# Designing a minibinder against a polyketide cyclase / dehydrase and lipid transport protein from Eubacteriales

Target sequence: MAYICTSTSIFRLRSKPQTVWDVVTDNTRTSWRSDLDKVICDDDNHWKEITSGGYCTNFTLLEKIPFKRYTFVLQNARMLGRWTGIFRPLSDGGTEATFVEEVEFGSLIFYLICRLSRYLKRMQHRYIADLKRALKEEDATPVLAP

Starting binder: MEDEVREILSGVMSDEEFESFLENGSKEEYVDFLMDAFYFGGPTSNLSDEQVEKIFRFFMKKAEQ

Folding the sequences together gives this model.
């Protein structure tokens, strides 16, 4: 039996979809991320994120529809996840972003720790905060889904 | 229980690092230590579920002090 933890955030940005998209999808400029040391691009569809201590997560692109939808799988020795970003233009010129992350646990204990600590939601909030900082929109409050 | 957790973690941190983590860590930092290894990969990613549970219970008890 697989244990799946999901986190979804829907929030508004003042930046237009192309601008948001360019920040999120540019694997060559990742210094805005507070959670990693660097990114190594193997090719257009495969990259690695490296954290402190040299630990690596492998990323595989699934879907990239410019300015609209970005989906990839992330995996390491113990984790398999899927991340989806949906970007929708707003009438005022801004963007409504929807970020969904699903992580599959083979272990009940990690699933329970993740659920009870709201770990995925907290990591998603960290990502969104970093993104807002990169866009110079730090005062916007994220919309959180339960 | 501390000695058991120290032994489990001896392969991933020094005694000095362990003492510092106990003295200075918060509940959230203890949780993140375990979950970061799972989510980002890391030194504790090779521990058994039983070992992770023991470490988690110890850290939560420590954080309550």
């Amino acid at each position: 039996m697989a244990y799946i933890c999901t986190s979804t955030s829907i929030f508004r940005l003042r930046s237009k979809p192309q601008t948001v998209w360019d920040v999120v999808t540019d694997n060559t400029r990742t210094s805005w991320r507070s959670d990693l040391d660097k990114v190594i691009c193997d090719d257009d569809n495969h990259w690695k994120e490296i954290t402190s201590g040299g630990y690596c997560t492998n990323f595989t692109l699934l879907e990239k529809i410019p300015f609209k939808r970005y989906t990839f799988v992330l995996q390491n020795a113990r984790m398999l996840g899927r991340w989806t970003g949906i970007f929708r233009p707003l009438s005022d010129g801004g963007t409504e972003a929807t970020f969904v992350e699903e992580v599959e646990f083979g272990s009940l204990i990690f699933y329970l720790i993740c659920r009870l600590s709201r770990y995925l939601k907290r990591m998603q909030h960290r990502y969104i905060a970093d993104l807002k900082r990169a866009l110079k929109e730090e005062d916007a409050t994220p919309v959180l889904a339960p | 229980m501390e000695d058991e957790v120290r032994e489990i973690l001896s392969g991933v941190m020094s005694d000095e690092e362990f003492e510092s983590f106990l003295e200075n860590g918060s509940k959230e930092e203890y949780v993140d230590f375990l979950m970061d290894a799972f989510y980002f990969g890391g030194p504790t990613s090779n521990l058994s579920d039983e070992q992770v549970e023991k470490i988690f219970r110890f850290f939560m008890k420590k954080a309550e002090q």

Every structure and effect on binding described here comes from computation, not from experiment.

## Helices 3 and 4 and the connecting loop

The first step pairs Glu28Tyr with Leu34Ala in the binder's helix 3. Glu28 forms a salt bridge with the target's Arg122, while Leu34 only grazes its Phe110 and Ile113. The pair leaves the predicted hold far looser, and the starting design remains the template, the best design so far. No reliable pose emerges. Losing the charge pair or the leucine's support of the fold could each be responsible.

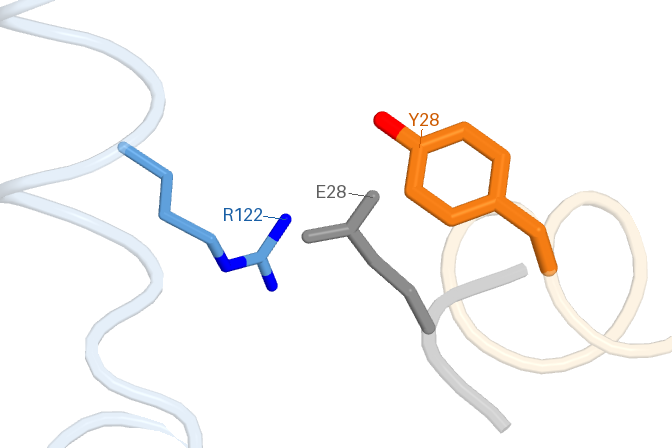
Glu28Tyr beside the target's Arg122, with the old side chain gray, the new one orange and target residues blue. Only one of the repeated predictions is pictured each time, with dashes for its possible hydrogen bonds; the text goes by what most predictions agree on, which may be fewer bonds.

Glu53Ala shortens a helix 4 residue lying against the target's Ile109. Taken on its own, it appears to favor predicted binding, and it enters the template. Alanine keeps the contact, and the binder's Phe38 now reaches the target's Val103. A small, uncharged helix former probably suits this nonpolar neighbor better than a carboxylate does.

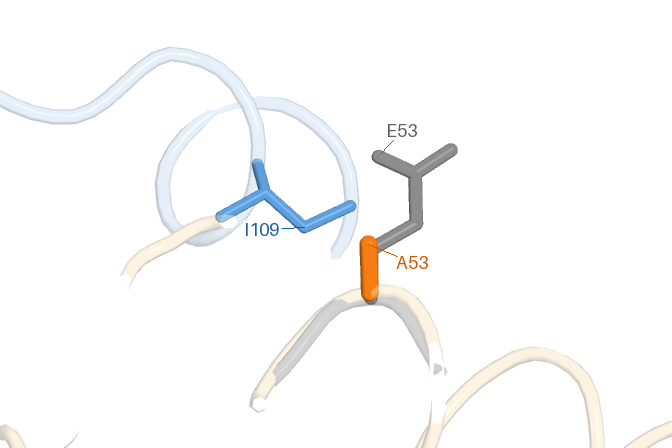
Glu53Ala beside the target's Ile109.

Ser45Tyr enlarges a loop residue whose backbone hydrogen-bonds to the target's Arg78. The computed binding call is a loss. The bond disappears, tyrosine scarcely meets Arg78, and the binder's Phe38 loses the target's Val103. The bulky ring may push the loop out of position.

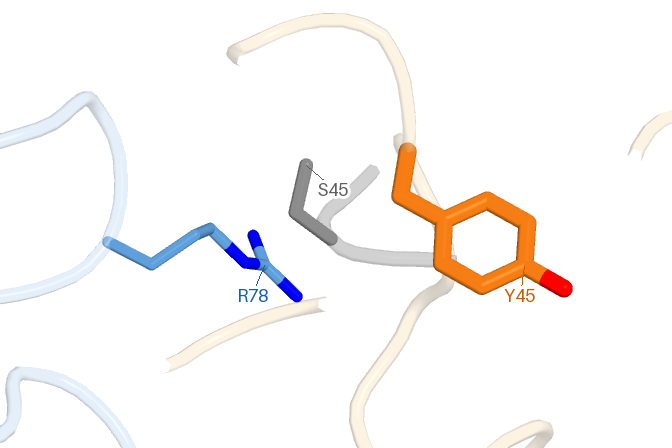
Ser45Tyr beside the target's Arg78.

Phe38Ala removes a helix 3 ring that contacts the target's Arg78, Met79, Val103, Phe105 and Phe110, at a position whose backbone bonds to Asn76. It leaves the modelled hold tighter and is carried forward. Alanine keeps the bond and all those neighbors but Met79 and Val103; the binder's Tyr39 also loses Met79. Since less contact serves better, the ring may have been crowding the site.

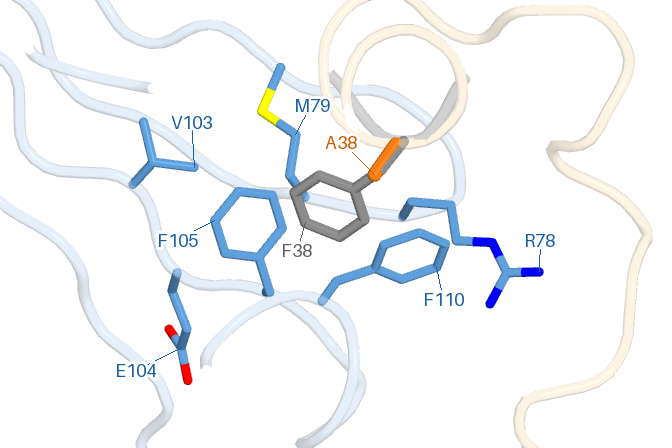
Phe38Ala among the target's Arg78, Met79, Val103, Glu104, Phe105 and Phe110.

Phe40Gly strips away the helix 3 side chain that rests on the target's Asp35, Thr51 and Met123. Alone, it appears to disfavor predicted binding strongly. Glycine merely brushes the target's Tyr55 and Asn76, and the pose shifts, breaking hydrogen bonds from the binder's Asp36 and Tyr39 to the target's Tyr119 and Glu101, respectively. The ring likely helps seat the whole helix.

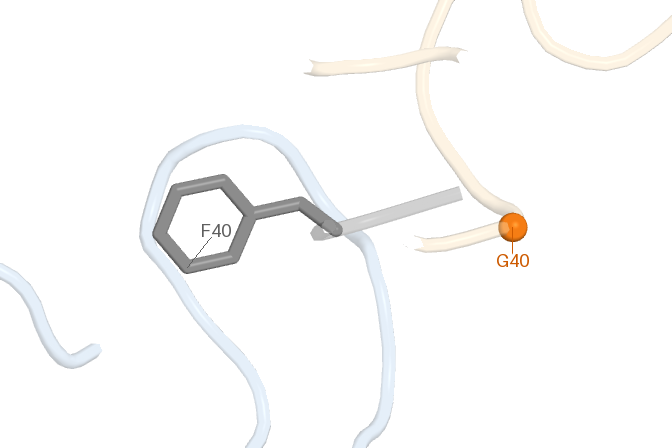
Phe40Gly, with the old binder laid onto the new pose and no target residue close enough to be drawn.

Phe40His puts a smaller, more polar ring on the same patch. The predicted call is a loss. Histidine keeps the target's Thr51 and adds a backbone bond to Thr57, but loses Asp35 and Met123. It probably covers this surface less well than a six-membered ring.

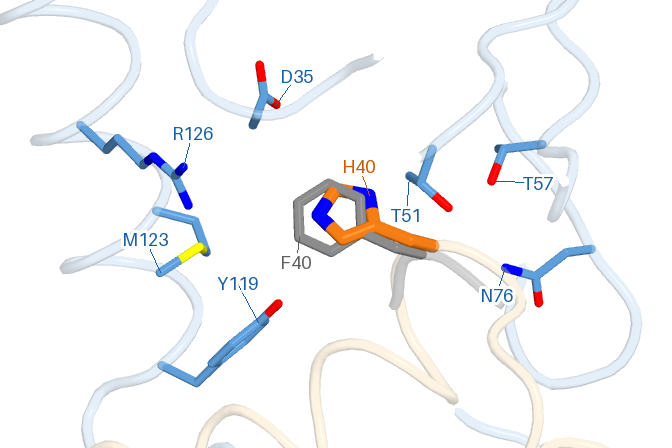
Phe40His among the target's Asp35, Thr51, Thr57, Asn76, Tyr119, Met123 and Arg126.

Phe56Leu replaces the helix 4 ring that touches the target's Ile113. It leaves the expected hold looser than the template's. Leucine still meets Ile113, but the binder's Ala53 loses the target's Ile109, suggesting that an aromatic ring helps position helix 4.

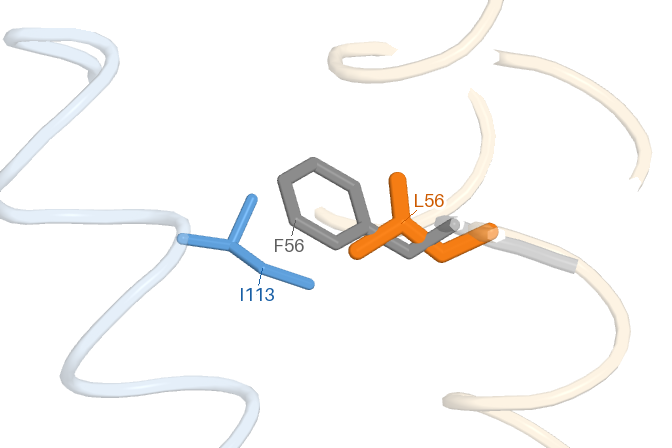
Phe56Leu beside the target's Ile113.

Pro43Leu alters the loop where it rests on the target's Tyr55. By itself, it appears to disfavor computed binding. Leucine keeps that contact, while the binder's Ala53 again parts from the target's Ile109. The longer side chain may disturb the loop and the helix that follows.

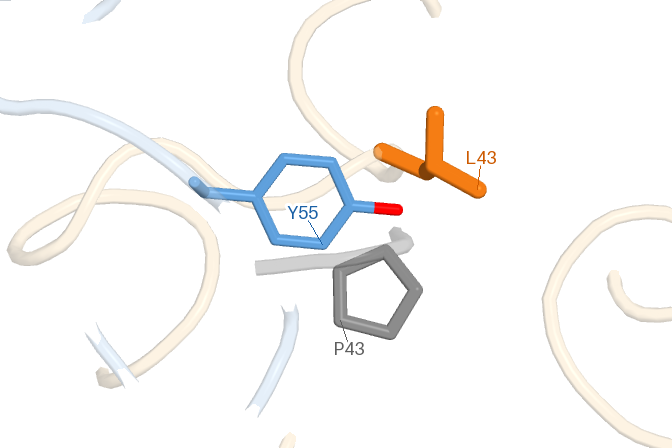
Pro43Leu beside the target's Tyr55.

Ser45Ala removes the hydroxyl from the loop residue whose backbone binds the target's Arg78. The modelled call is essentially no change, and serine stays. The backbone bond survives. Read alongside Ser45Tyr, this suggests that small size matters here more than the hydroxyl.

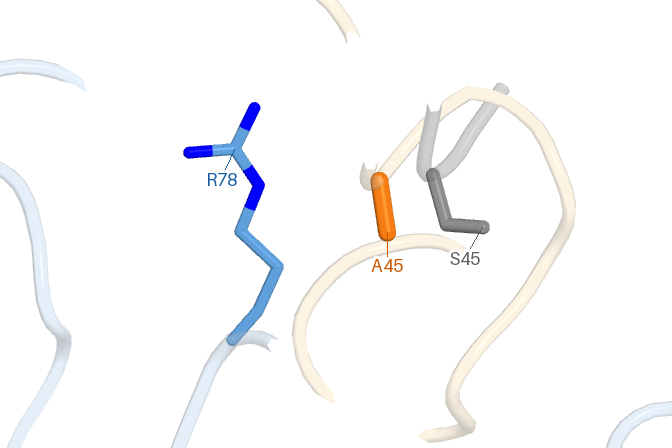
Ser45Ala beside the target's Arg78.

## Helix 3 and its flanking contacts

Tyr39Met replaces a binder residue that hydrogen-bonds to the target's Glu101, lies against Tyr119, Leu120 and Met123, and binds Asn76 through its backbone. It leaves the predicted hold looser. Methionine keeps Asn76 and Tyr119 and finds Thr57, Met79, Val103 and Phe105, but loses Glu101, Leu120 and Met123. The binder's Met35 and Phe40 also shed contacts. Flexible packing seems a poor replacement for a ring tipped with a hydrogen-bond donor.

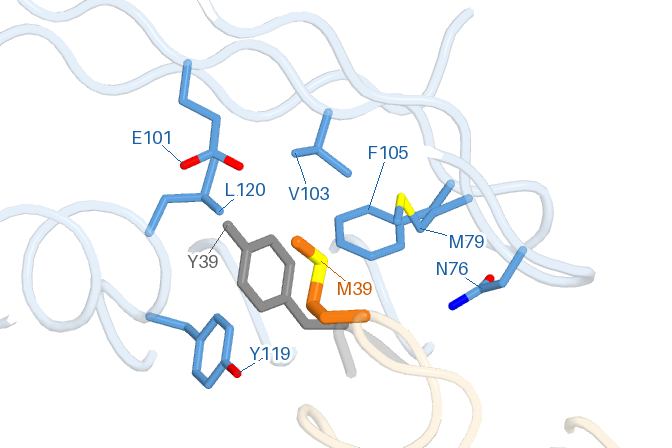
Tyr39Met among the target's Asn76, Met79, Glu101, Val103, Phe105, Tyr119 and Leu120.

Phe40Tyr adds a hydroxyl to the ring lying on the target's Asp35, Thr51 and Met123. On its own, it appears neutral for predicted binding, and phenylalanine stays. Tyrosine hydrogen-bonds to Asp35 and, through its backbone, to Thr57, but loses Met123. These changes may cancel, with the six-membered ring supplying what matters most.

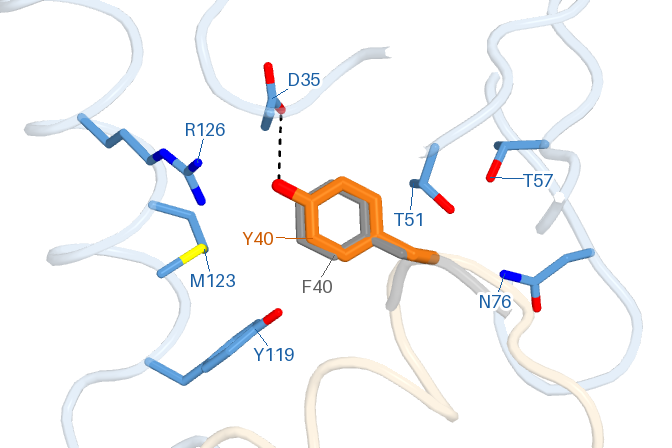
Phe40Tyr among the target's Asp35, Thr51, Thr57, Asn76, Tyr119, Met123 and Arg126.

The next step combines Met35Phe and Leu47Glu. The binder's Met35 nestles among the target's Phe105, Phe110, Ile113, Cys114 and Tyr119, while the backbone of loop residue Leu47 bonds to Arg78. The computed call is a large loss. The complex has no dependable pose. A rigid ring might overfill the pocket, or a new charge might unsettle the loop; this step cannot separate the two.

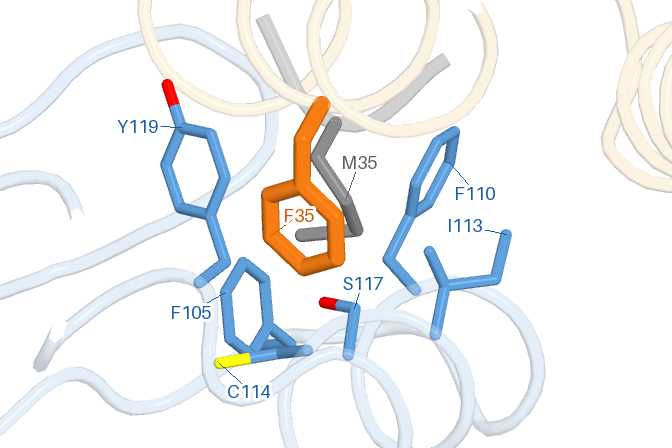
Met35Phe among the target's Phe105, Phe110, Ile113, Cys114, Ser117 and Tyr119.

Ala38Asn places an amide where the binder's alanine meets the target's Arg78, Phe105 and Phe110 and bonds through its backbone to Asn76. It leaves the modelled hold far looser. The bond persists, but Phe105 is lost, and the binder's Phe40 leaves the target's Asp35 and Met123. With alanine outperforming both phenylalanine and asparagine, the site seems to prefer something small and nonpolar.

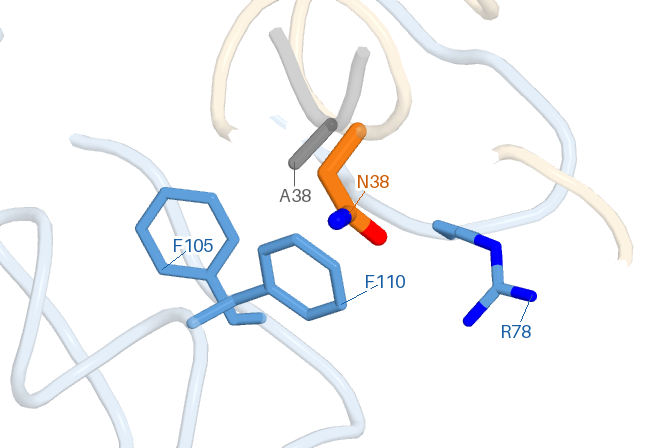
Ala38Asn among the target's Arg78, Phe105 and Phe110.

Pro43Ala removes the proline ring resting on the target's Tyr55. Taken alone, it appears neutral for expected binding, and proline stays. Alanine keeps the contact and adds a backbone bond to Tyr55. Given the leucine result, compactness probably counts for more than proline's rigidity.

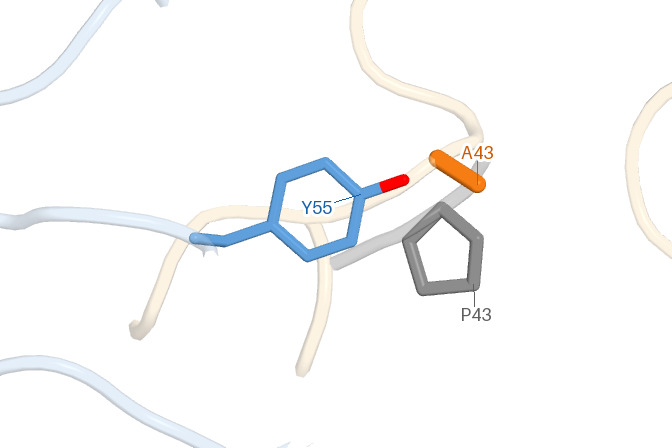
Pro43Ala beside the target's Tyr55.

Met35Leu introduces a branched side chain into the pocket formed by the target's Phe105, Phe110, Ile113, Cys114 and Tyr119. The predicted call is a large loss. Leucine keeps every neighbor but Phe105, and the binder's Tyr39 gains the target's Val103. So modest a change in contacts hardly explains the size of the effect, but methionine's slender, flexible chain may fit where stiffer shapes cannot.

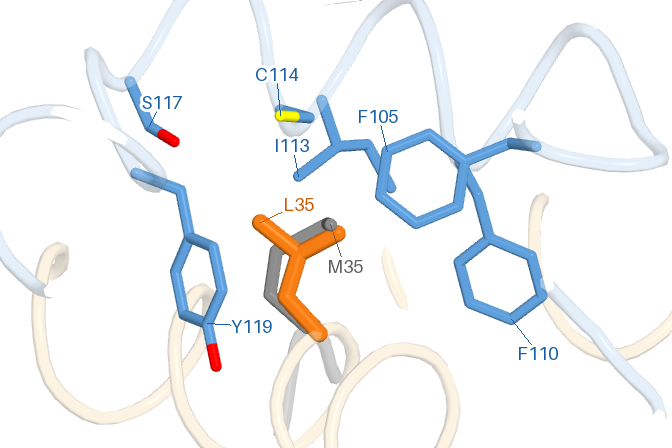
Met35Leu among the target's Phe105, Phe110, Ile113, Cys114, Ser117 and Tyr119.

## Helix 4 and the end of helix 3

Ala37Ser and Phe56Tyr come together, each adding a hydroxyl to the binder. Ala37 has no stable contact with the target, and Phe56 touches its Ile113. The pair leaves the computed hold tighter, and both enter the template. Ser37 likewise makes no lasting contact, and Tyr56 keeps Ile113. The contacts do not explain the gain, and neither substitution can be credited alone.

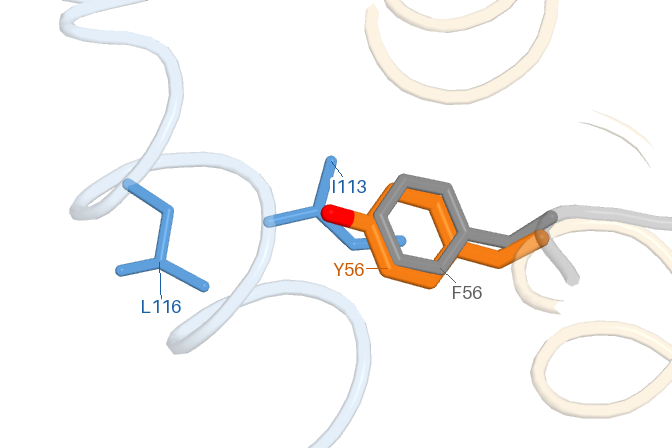
Phe56Tyr beside the target's Ile113 and Leu116.

Asp49Met replaces a helix 4 residue that hydrogen-bonds to the target's Ser107 and touches Ile109. By itself, it appears to disfavor predicted binding. Methionine lies against Ser107, Ile109 and Phe110 without the hydrogen bond, and the binder's Tyr39 loses the target's Met123. The polar bond seems worth more than the added nonpolar contact.

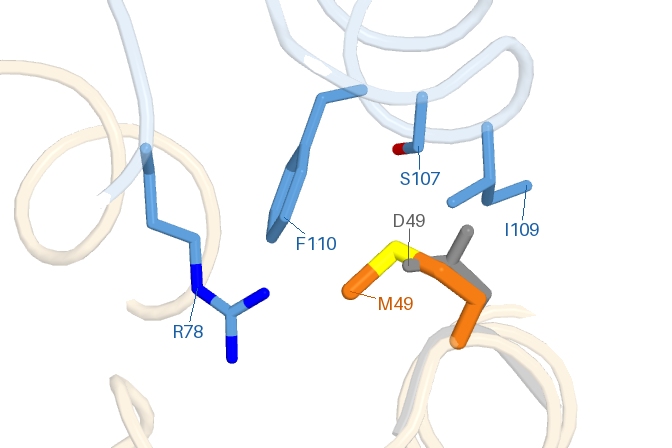
Asp49Met among the target's Arg78, Ser107, Ile109 and Phe110.

Tyr39Lys puts a positive charge where the binder's tyrosine bonds to the target's Glu101 and Asn76 and lies against Tyr119, Leu120 and Met123. The modelled call is a large loss. Lysine forms a salt bridge with Glu101, keeps Asn76, Tyr119 and Leu120, and trades Met123 for Val103. The bridge probably cannot repay the cost of placing a charge among nonpolar residues, and lysine, like methionine, lacks the ring.

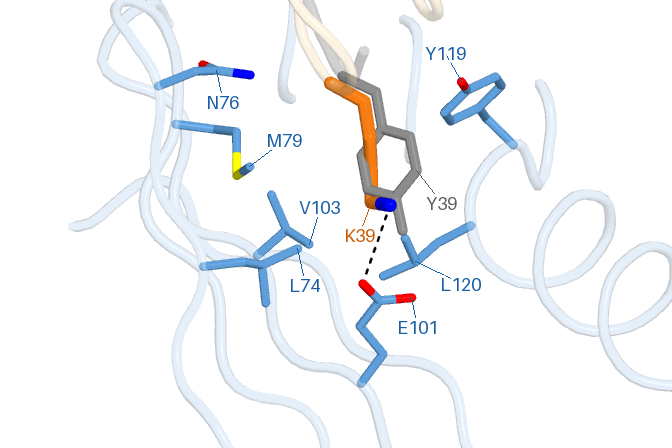
Tyr39Lys among the target's Leu74, Asn76, Met79, Glu101, Val103, Tyr119 and Leu120.

## The whole interface

The best design carries Ala37Ser, Phe38Ala, Glu53Ala and Phe56Tyr. It is predicted to bind far better than the starting design, with a confidently modelled interface.

Its sequence: MEDEVREILSGVMSDEEFESFLENGSKEEYVDFLMDSAYFGGPTSNLSDEQVAKIYRFFMKKAEQ

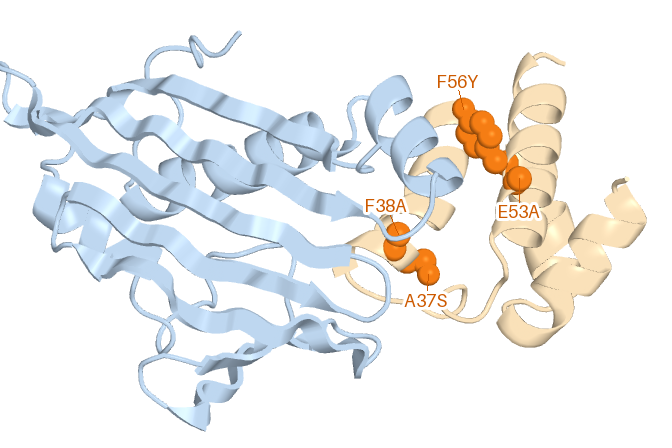
The final complex, with the target pale blue, the binder pale orange and the side chains that differ from the start as orange spheres.

The predictions favor an interface built on the binder's helix 3. They prefer methionine at 35 for the target's pocket around Phe105 and Phe110, alanine at 38, tyrosine at 39 to combine packing with a bond to the target's Glu101, and phenylalanine or tyrosine at 40. The binder's Glu28 and Asp32 pair with the target's Arg122, though neither is tested alone.

In the loop, the predictions favor compact residues at 43 and 45, with the backbone bonding to the target's Arg78. In helix 4, they favor aspartate at 49 for the target's Ser107, alanine at 53 against Ile109, and an aromatic ring at 56 against Ile113.

They argue against leucine at 35, a large or polar residue at 38, loss of the six-membered ring at 39, 40 or 56, and bulk at 43 or 45. On this target, a side chain's fit appears to matter more than how many neighbors it touches.